A helical minibinder against a Saccostrea C1q-like protein

The starting design was a 76-residue minibinder that laid two helices across the strands of its target, complement C1q tumor necrosis factor-related protein 6-like from Saccostrea, or possibly one domain of it. All structures and binding outcomes here were computed, and none was measured in an experiment.

Target sequence: MAGPSSYMKVVIGTLIFDNVLINKGGAYNGKTGIFTAPVSGSYFFVVTIGLPTPSAAKGSNYVRIHIMKNGKISSYLFIGTEGLWVKRSENTILELSKGDRVNLYMRTIGSGFSVIAGKSKYPGATYHSHFSGFLIN

Starting binder sequence: SEEEIERVRRKLERVMRAIVELHGRYMTEEQLDRTFSRLISAFARLARRKGLDEQRVAAIGEEIKREVLREWRRQQ

Predicted starting complex, target first:
């Protein structure tokens, strides 16, 4: 499992979760944001994204994040809110060959969002965005 | 065989408990329930491909889910 160690500025591109909590087999690279399958098999991925209260109550209050396999879209998250903190979890199953690469890609950033929640800046509020992959066969 | 079913049970429980440990405090009960249902379905389909009883694997998964969610609720 990996997640951002602090609130992460949103930009178009690969999401890089620098805080790698569990990395059996060294599959996730916290500097590139890439999960590399250490063995062929069926993998269950869990993605949790926290979005802080948007700065604007109107307009584009959503993000679209693609789950990429070897540079091609396999699945996606579409996360929107009308004014409150939102946390969404999505999961997918990918059949991977050894060496296959999986990453999260921020494709669309609504104007109301500037960060993805990482380690809380406020005492007592601990919301994290995470990415985990589990071999299930 | 019964040995294969038991291996599936242990792996499924291990994955569910790992999800709770790593993600559980950041998810609602609805999110956990949906995640576990998808995980159970994935294990059941893989079991069927190996010639195992898909319905039995799903039933085992539901038992594990109930126990794991009960434990998770106590920690909230």
């Amino acid at each position: 499992m990996a997640g951002p160690s602090s609130y992460m500025k949103v930009v178009i591109g690969t999401l890089i979760f620098d805080n790698v909590l569990i990395n059996k087999g060294g599959a996730y690279n916290g500097k590139t944001g890439i999960f590399t399958a250490p063995v062929s098999g069926s993998y269950f991925f869990v993605v949790t994204i926290g979005l802080p209260t948007p700065s604007a109550a109107k307009g584009s209050n959503y993000v679209r994040i693609h789950i990429m396999k070897n540079g091609k879209i396999s699945s996606y998250l579409f996360i929107g809110t009308e004014g409150l903190w939102v946390k969404r979890s999505e999961n997918t199953i990918l059949e991977l060959s050894k060496g296959d690469r999986v990453n999260l890609y921020m494709r669309t950033i609504g104007s109301g969002f500037s960060v993805i929640a990482g380690k809380s800046k406020y005492p007592g509020a601990t919301y994290h965005s995470h990415f985990s992959g589990f071999l299930i066969n | 065989s019964e040995e294969e079913i038991e291996r599936v049970r242990r792996k499924l429980e291990r994955v569910m408990r790992a999800i709770v440990e790593l993600h559980g405090r950041y998810m609602t009960e609805e999110q956990l329930d949906r995640t576990f249902s998808r995980l159970i379905s994935a294990f059941a389909r893989l079991a069927r491909r190996k010639g195992l009883d898909e319905q039995r694997v799903a039933a085992i998964g539901e038992e594990i889910k109930r126990e794991v969610l009960r434990e998770w609720r106590r920690q909230q």

On the binder's first helix, V15, A18 and I19 rested on target F134, H23 hydrogen-bonded to target T48, H130 and S132, and Y26 lay against the target loop around Y127. On the second helix, T35 and L39 met target F44, R38 held target E90 and N91, and F43 and L46 covered target I136. Every swap below was made in the binder, and each design was compared with the working design, the best one up to that point.

The first design combined F43M and R45E. F43 had rested on target I136, while R45 only grazed target I93. Predicted binding was essentially unchanged, and neither swap was kept. Methionine still covered I136 and the glutamate found no lasting partner, suggesting that this contact did not require an aromatic ring.

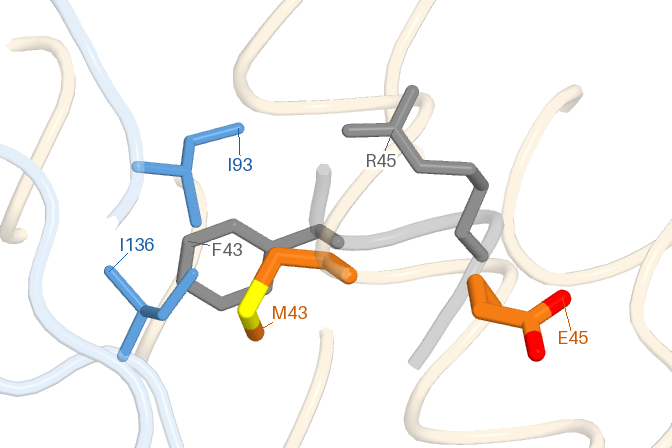
F43M and R45E near target I93 and I136, with old side chains in gray, new ones in orange and target residues in blue. Throughout, dashed lines are the polar contacts of just the one model drawn; the text counts only contacts that most of the models share.

K11E and Q31R came next. K11 had hydrogen-bonded to the backbone of target L135, and Q31 had brushed target K87, R88 and S89. The pair was predicted to be tolerated, without a gain, and was set aside. E11 lost the hydrogen bond. R31 made one to the backbone of S89 but brought its positive charge close to R88, so gains and costs may have canceled.

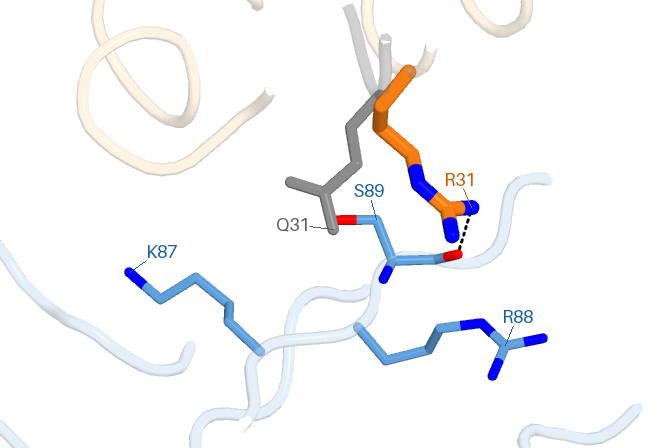
Q31R beside target K87, R88 and S89.

R38W and L39I changed neighbors on the second helix. R38 had formed a salt bridge with target E90 and hydrogen bonds with target N91, and L39 had leaned on target F44. This design scored below the working design and could not be placed reliably on the target. Tryptophan cannot form that salt bridge, and isoleucine branches closer to the backbone than leucine, so either could have disturbed the fit.

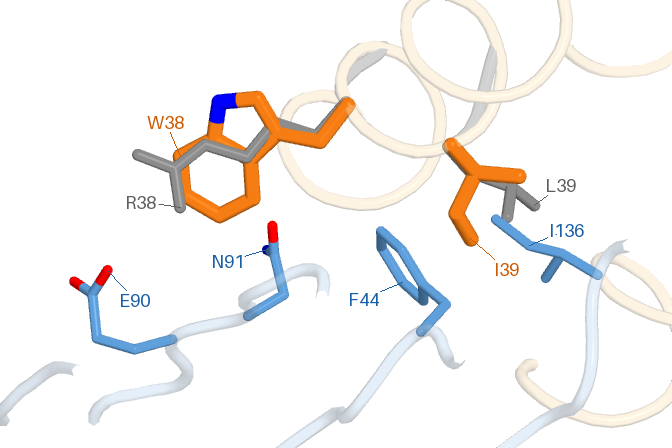
R38W and L39I laid onto the earlier design's pose, with target F44, E90, N91 and I136.

Another design paired L22H with Q31E. L22 had sat against target M1 and I22, and Q31 at the fringe of target K87 to S89. It scored level with the working design and was not adopted. Histidine kept both of leucine's partners, E31 stayed peripheral, and binder R25 settled against target T126. Position 22 apparently had room for a polar ring.

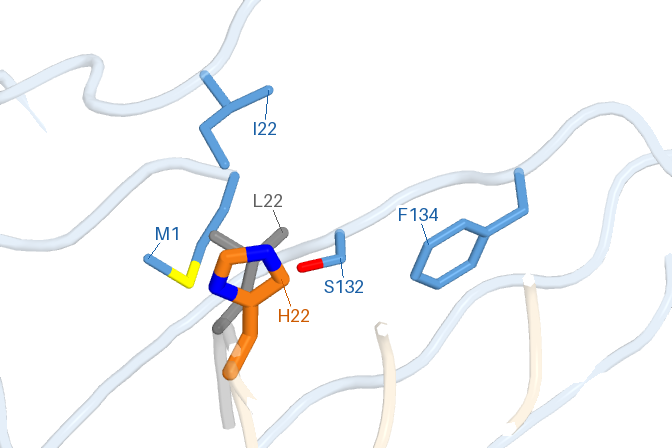
L22H with target M1, I22, S132 and F134.

V15I and F43I altered two hydrophobic contacts, V15 on target F134 and F43 on target I136. Together they were predicted to boost binding, and this became the working design. Each isoleucine kept its predecessor's partner, while binder K11 moved its backbone hydrogen bond from target L135 to I136. An extra carbon at 15 and a more compact side chain at 43 may have seated the helices better, though their shares could not be separated.

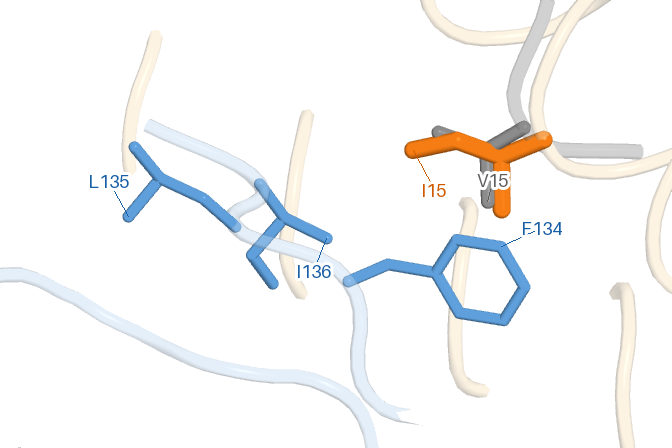
V15I with target F134, L135 and I136.

R38Y and I43Y then placed two tyrosines on the second helix. R38 had been hydrogen-bonded to target N91, and I43 had covered target I136. The design was predicted to bind more weakly, and its placement was uncertain. Size alone seemed a poor explanation at 43, where phenylalanine had fitted, leaving the added hydroxyl there or the large ring at 38 as possible causes.

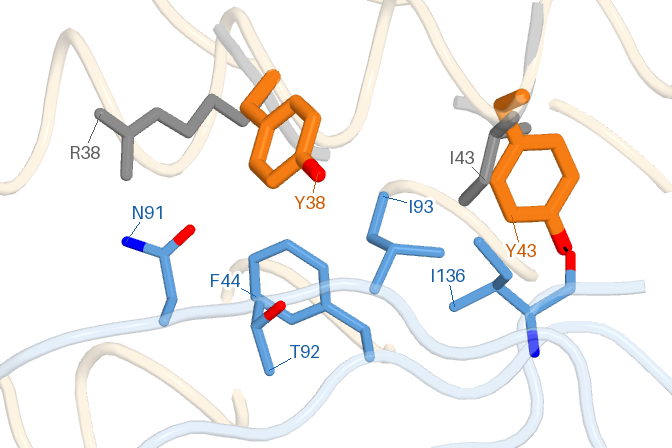
R38Y and I43Y with target F44, N91, T92, I93 and I136.

K11S and R25T shortened two basic residues. K11 had lain along target I136 and hydrogen-bonded to the backbone there and at N137, whereas R25 just reached target T126. The swaps were predicted to diminish binding. S11 only skimmed N137, T25 had no stable contact, and binder L46 slipped off N137. Lost reach at the target's end was a plausible cause, although glutamate at 11 had earlier given up a hydrogen bond without evident cost.

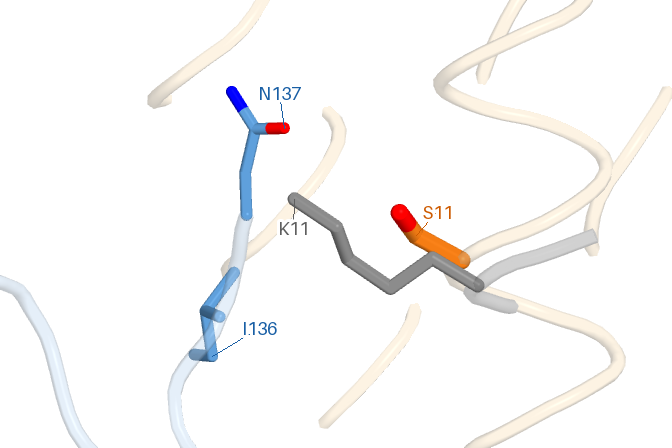
K11S with target I136 and N137.

L22Y and H23T were tested together. L22 had touched target M1 and I22, with a backbone hydrogen bond to target H130. H23 had nestled among target V46, V47, H130 and S132, hydrogen-bonding to T48 and S132. The result scored below the working design. Y22 kept only I22, T23 touched M1 and H130 without either hydrogen bond, and binder A18 left target F134. Threonine was probably too short to replace histidine, though the tyrosine may also have shifted the helix.

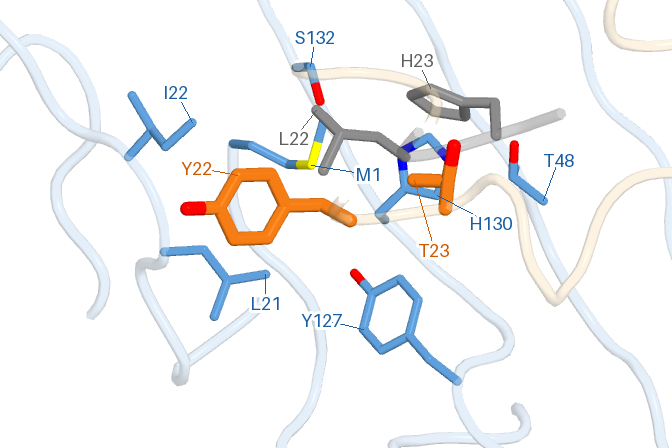
H23T and L22Y with target M1, L21, I22, T48, Y127, H130 and S132.

Y26H and L39W involved both helices. Y26 had contacted target T48, Y127 and H130 and hydrogen-bonded to the Y127 backbone, while L39 rested on target F44. The combination was predicted to be severely damaging and gave no dependable binding geometry. Tryptophan may have overfilled the space beside F44, but the loss of tyrosine's contacts could not be excluded.

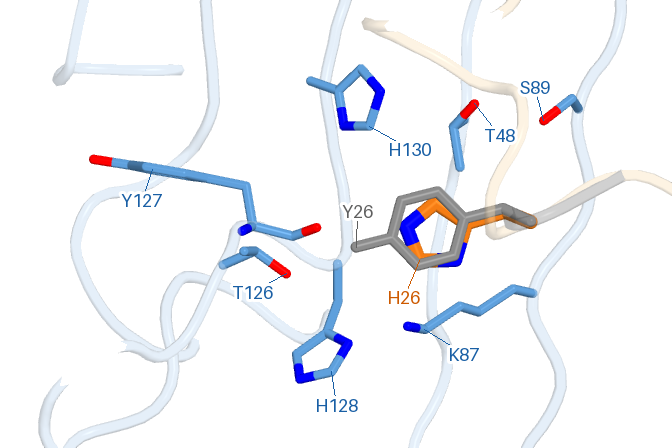
Y26H laid onto the earlier design's pose, with target T48, K87, S89, T126, Y127, H128 and H130.

R38K was tried with L39I, replacing the arginine bonded to target N91 and the leucine on target F44. This design scored far below the working design, with no trustworthy placement. Keeping a positive charge at 38 was therefore not enough. Both designs containing I39 had lost ground, which cast suspicion on its shape without isolating it.

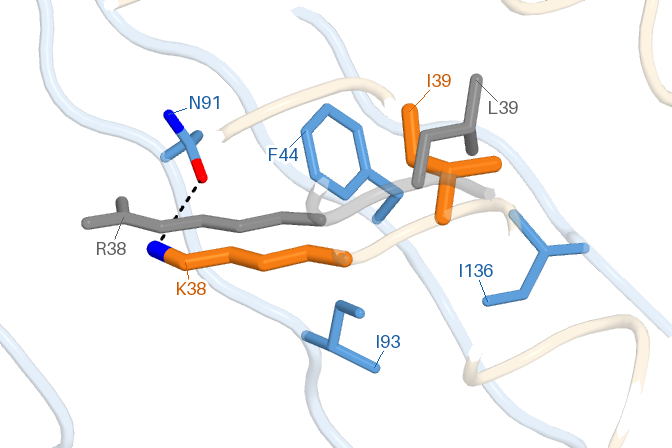
R38K and L39I with target F44, N91, I93 and I136.

L22V and H23F returned to the first helix, where L22 met target M1, I22 and H130, and H23 bonded to target T48 and S132. Weaker binding was predicted, and the binder's position was unresolved. Phenylalanine offers a ring but no nitrogens for those hydrogen bonds, a likely cost, and valine has less reach than leucine.

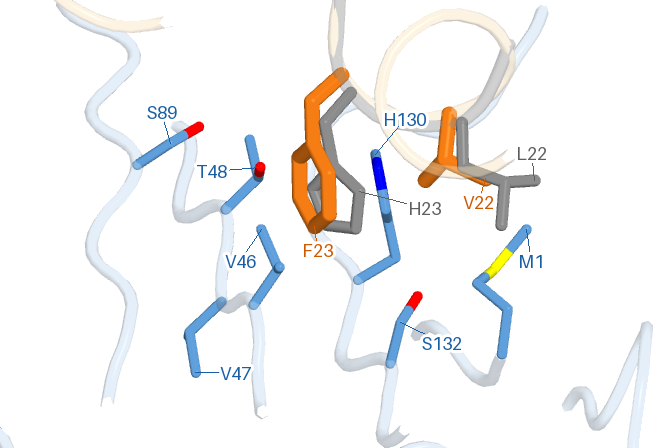
H23F and L22V laid onto the earlier design's pose, with target M1, V46, V47, T48, S89, H130 and S132.

M27L and R38S replaced the loop methionine on target S89 and the arginine bonded to target N91. The swaps were predicted to be tolerated but brought no gain, so the working design stayed. L27 still met S89. S38 kept a hydrogen bond to N91 and touched target F44, while binder T35 lost its own bond to N91. A small polar group seemed sufficient at 38.

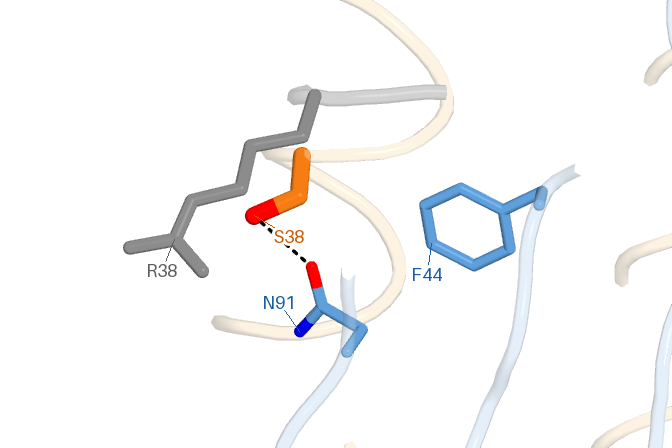
R38S with target F44 and N91.

H23W and L39M changed the histidine bonded to target T48 and S132 and the leucine over target F44. The design was predicted to bind much more weakly, and no convincing complex emerged. Tryptophan was probably too large to reproduce histidine's bonding geometry, and methionine may have matched F44 less well than leucine.

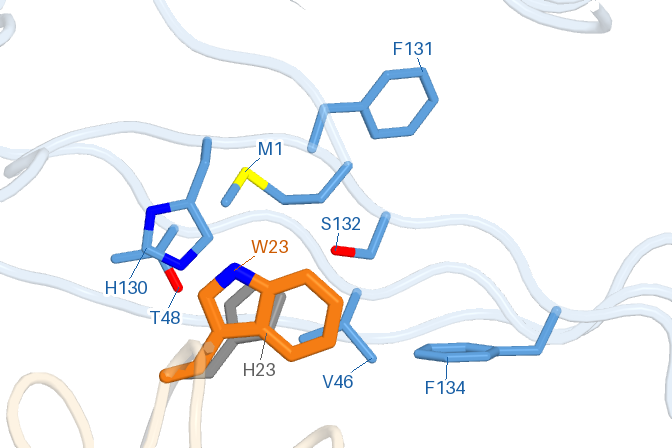
H23W laid onto the earlier design's pose, with target M1, V46, T48, H130, F131, S132 and F134.

Y26L and R38H followed. Y26 had engaged target T48, Y127 and H130, and R38 had bonded to target N91. This pair was predicted to be advantageous and entered the working design. L26 lay against target T48, K87 and H128, giving up tyrosine's hydrogen bond. H38 kept a bond to N91 and added packing with it and with target F44 and I93. A compact polar ring may have suited this partly polar, partly hydrophobic spot, although either swap could have supplied the gain.

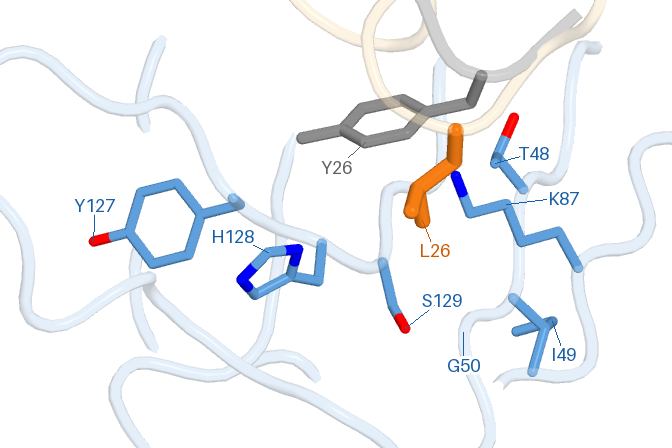
Y26L with target T48, I49, G50, K87, Y127, H128 and S129.

L39M was next combined with K50T. L39 had sat on target F44, and binder K50 had only lightly touched target N137. The swaps were predicted to diminish binding sharply, leaving the pose in doubt. Because K50 contributed so little contact, methionine was the likelier cause. Its flexible, unbranched chain may not have supported F44 as leucine did.

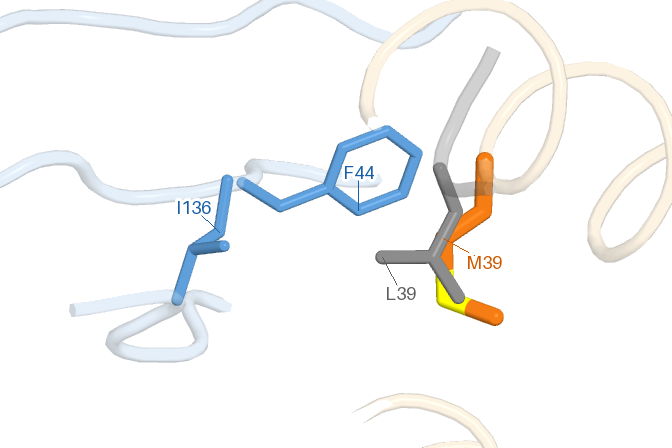
L39M with target F44 and I136.

L26V and Q31P replaced the leucine against target T48, K87 and H128 and the glutamine near target K87 to S89. The design scored below the working design. V26 reached only T48, P31 made no persistent contact, and binder H38 lost target I93. Valine was probably too short for the target loop, and proline may have perturbed the second helix.

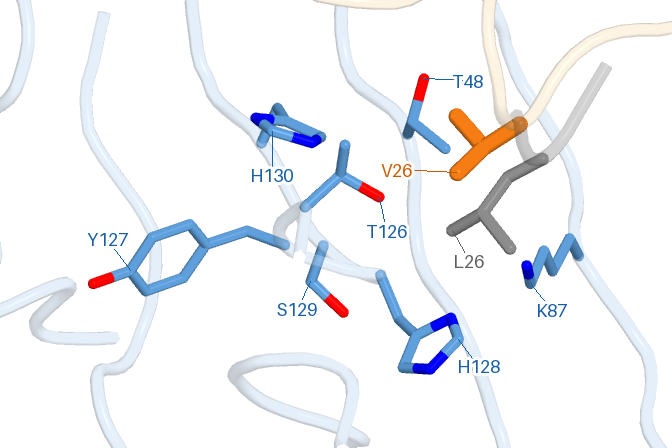
L26V with target T48, K87, T126, Y127, H128, S129 and H130.

K11Y and H23L removed the lysine bonded to the backbone of target I136 and N137 and the histidine bonded to target T48 and S132. They were predicted to be highly damaging, and the binder had no reliable placement. Leucine cannot make side-chain hydrogen bonds, which fitted the losses with other replacements of H23, though the tyrosine may have contributed.

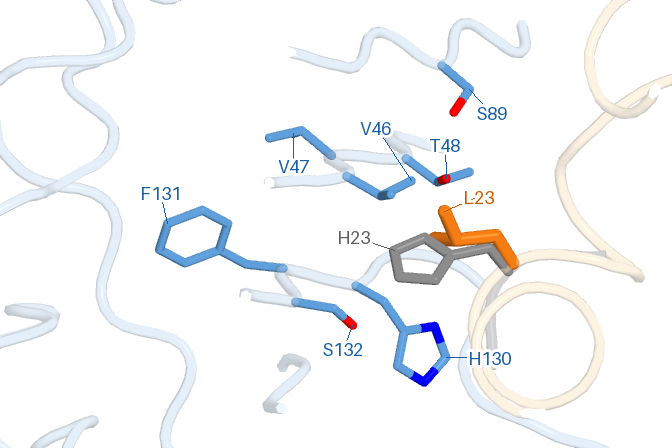
H23L laid onto the earlier design's pose, with target V46, V47, T48, S89, H130, F131 and S132.

A18Q was paired with L22H. A18 had touched target F134, while L22 met target M1 and H130 and bonded to H130 through its backbone. The design was predicted to bind more tightly and became the working design. Q18 stayed on F134, and H22 kept the backbone bond while packing against target L21 and H130. Since L22H had appeared in a neutral pair earlier, the gain may have come from glutamine's greater reach or the changed surroundings. The contacts did not settle it.

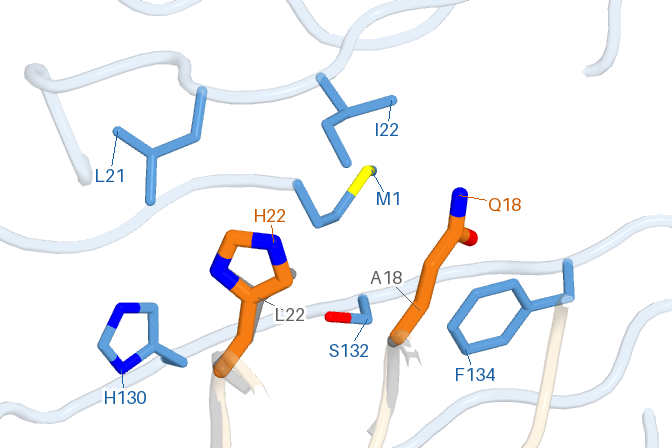
L22H and A18Q with target M1, L21, I22, H130, S132 and F134.

R25P and A42K replaced the arginine now resting on target T126 and the alanine on target I93. The pair was predicted to boost binding and was carried forward. P25 remained on T126. K42 stretched across target I93 and I136 and formed a salt bridge with target E95, while binder K11 lost its bond to I136. Lysine's hydrocarbon stem and charged tip plausibly suited a hydrophobic patch with an acidic edge, though proline may also have helped.

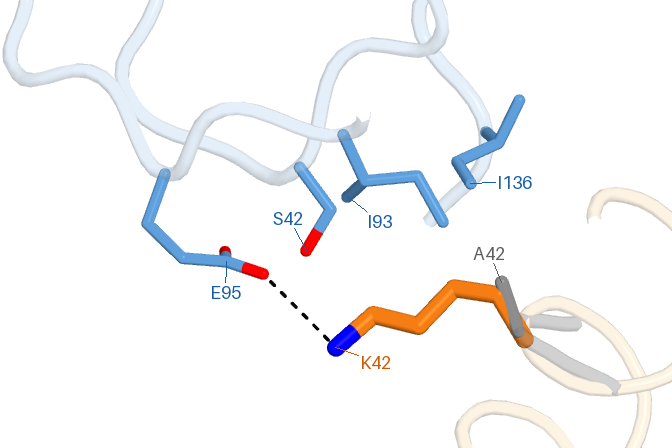
A42K with target S42, I93, E95 and I136.

That design was the best overall. It carried V15I, A18Q, L22H, R25P, Y26L, R38H, A42K and F43I, scored far above the start, and had a confidently predicted interface.

Final binder sequence: SEEEIERVRRKLERIMRQIVEHHGPLMTEEQLDRTFSHLISKIARLARRKGLDEQRVAAIGEEIKREVLREWRRQQ

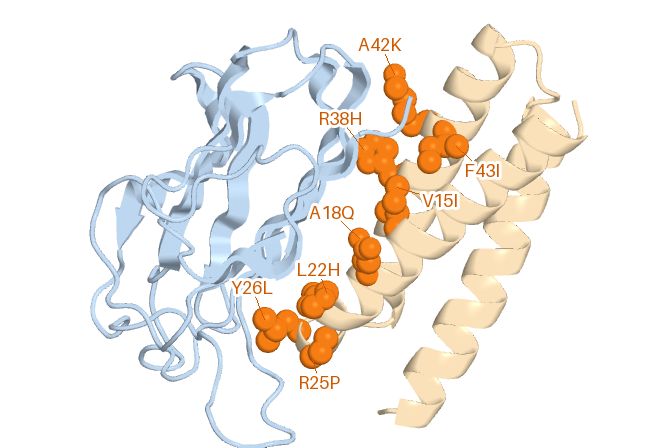
The whole final complex, with the target in pale blue, the binder in pale orange and side chains that differ from the start as orange spheres.

For this target, the predictions favored hydrophobic cover over F44, V46, F134 and I136, supplied by binder I15, I19, L39, I43 and L46, together with well-placed polar groups. Binder H23, bonded to target T48 and S132, and L39, on target F44, looked least replaceable. Every design that changed either lost ground, although each also carried a second swap.

Around that core, the predictions favored a compact hydrogen-bonding residue at binder position 38 for target N91, lysine at 42 for target I93 and E95, and leucine at 26 for target T48 and the nearby loop. Glutamine at 18, histidine at 22 and proline at 25 belonged to improving pairs, and lysine at 11 retained a bond to the backbone of target N137. The predictions argued against replacing H23 or L39, even with similar residues, and more tentatively against large aromatics at 38, short side chains at 11 and 26, and proline at 31.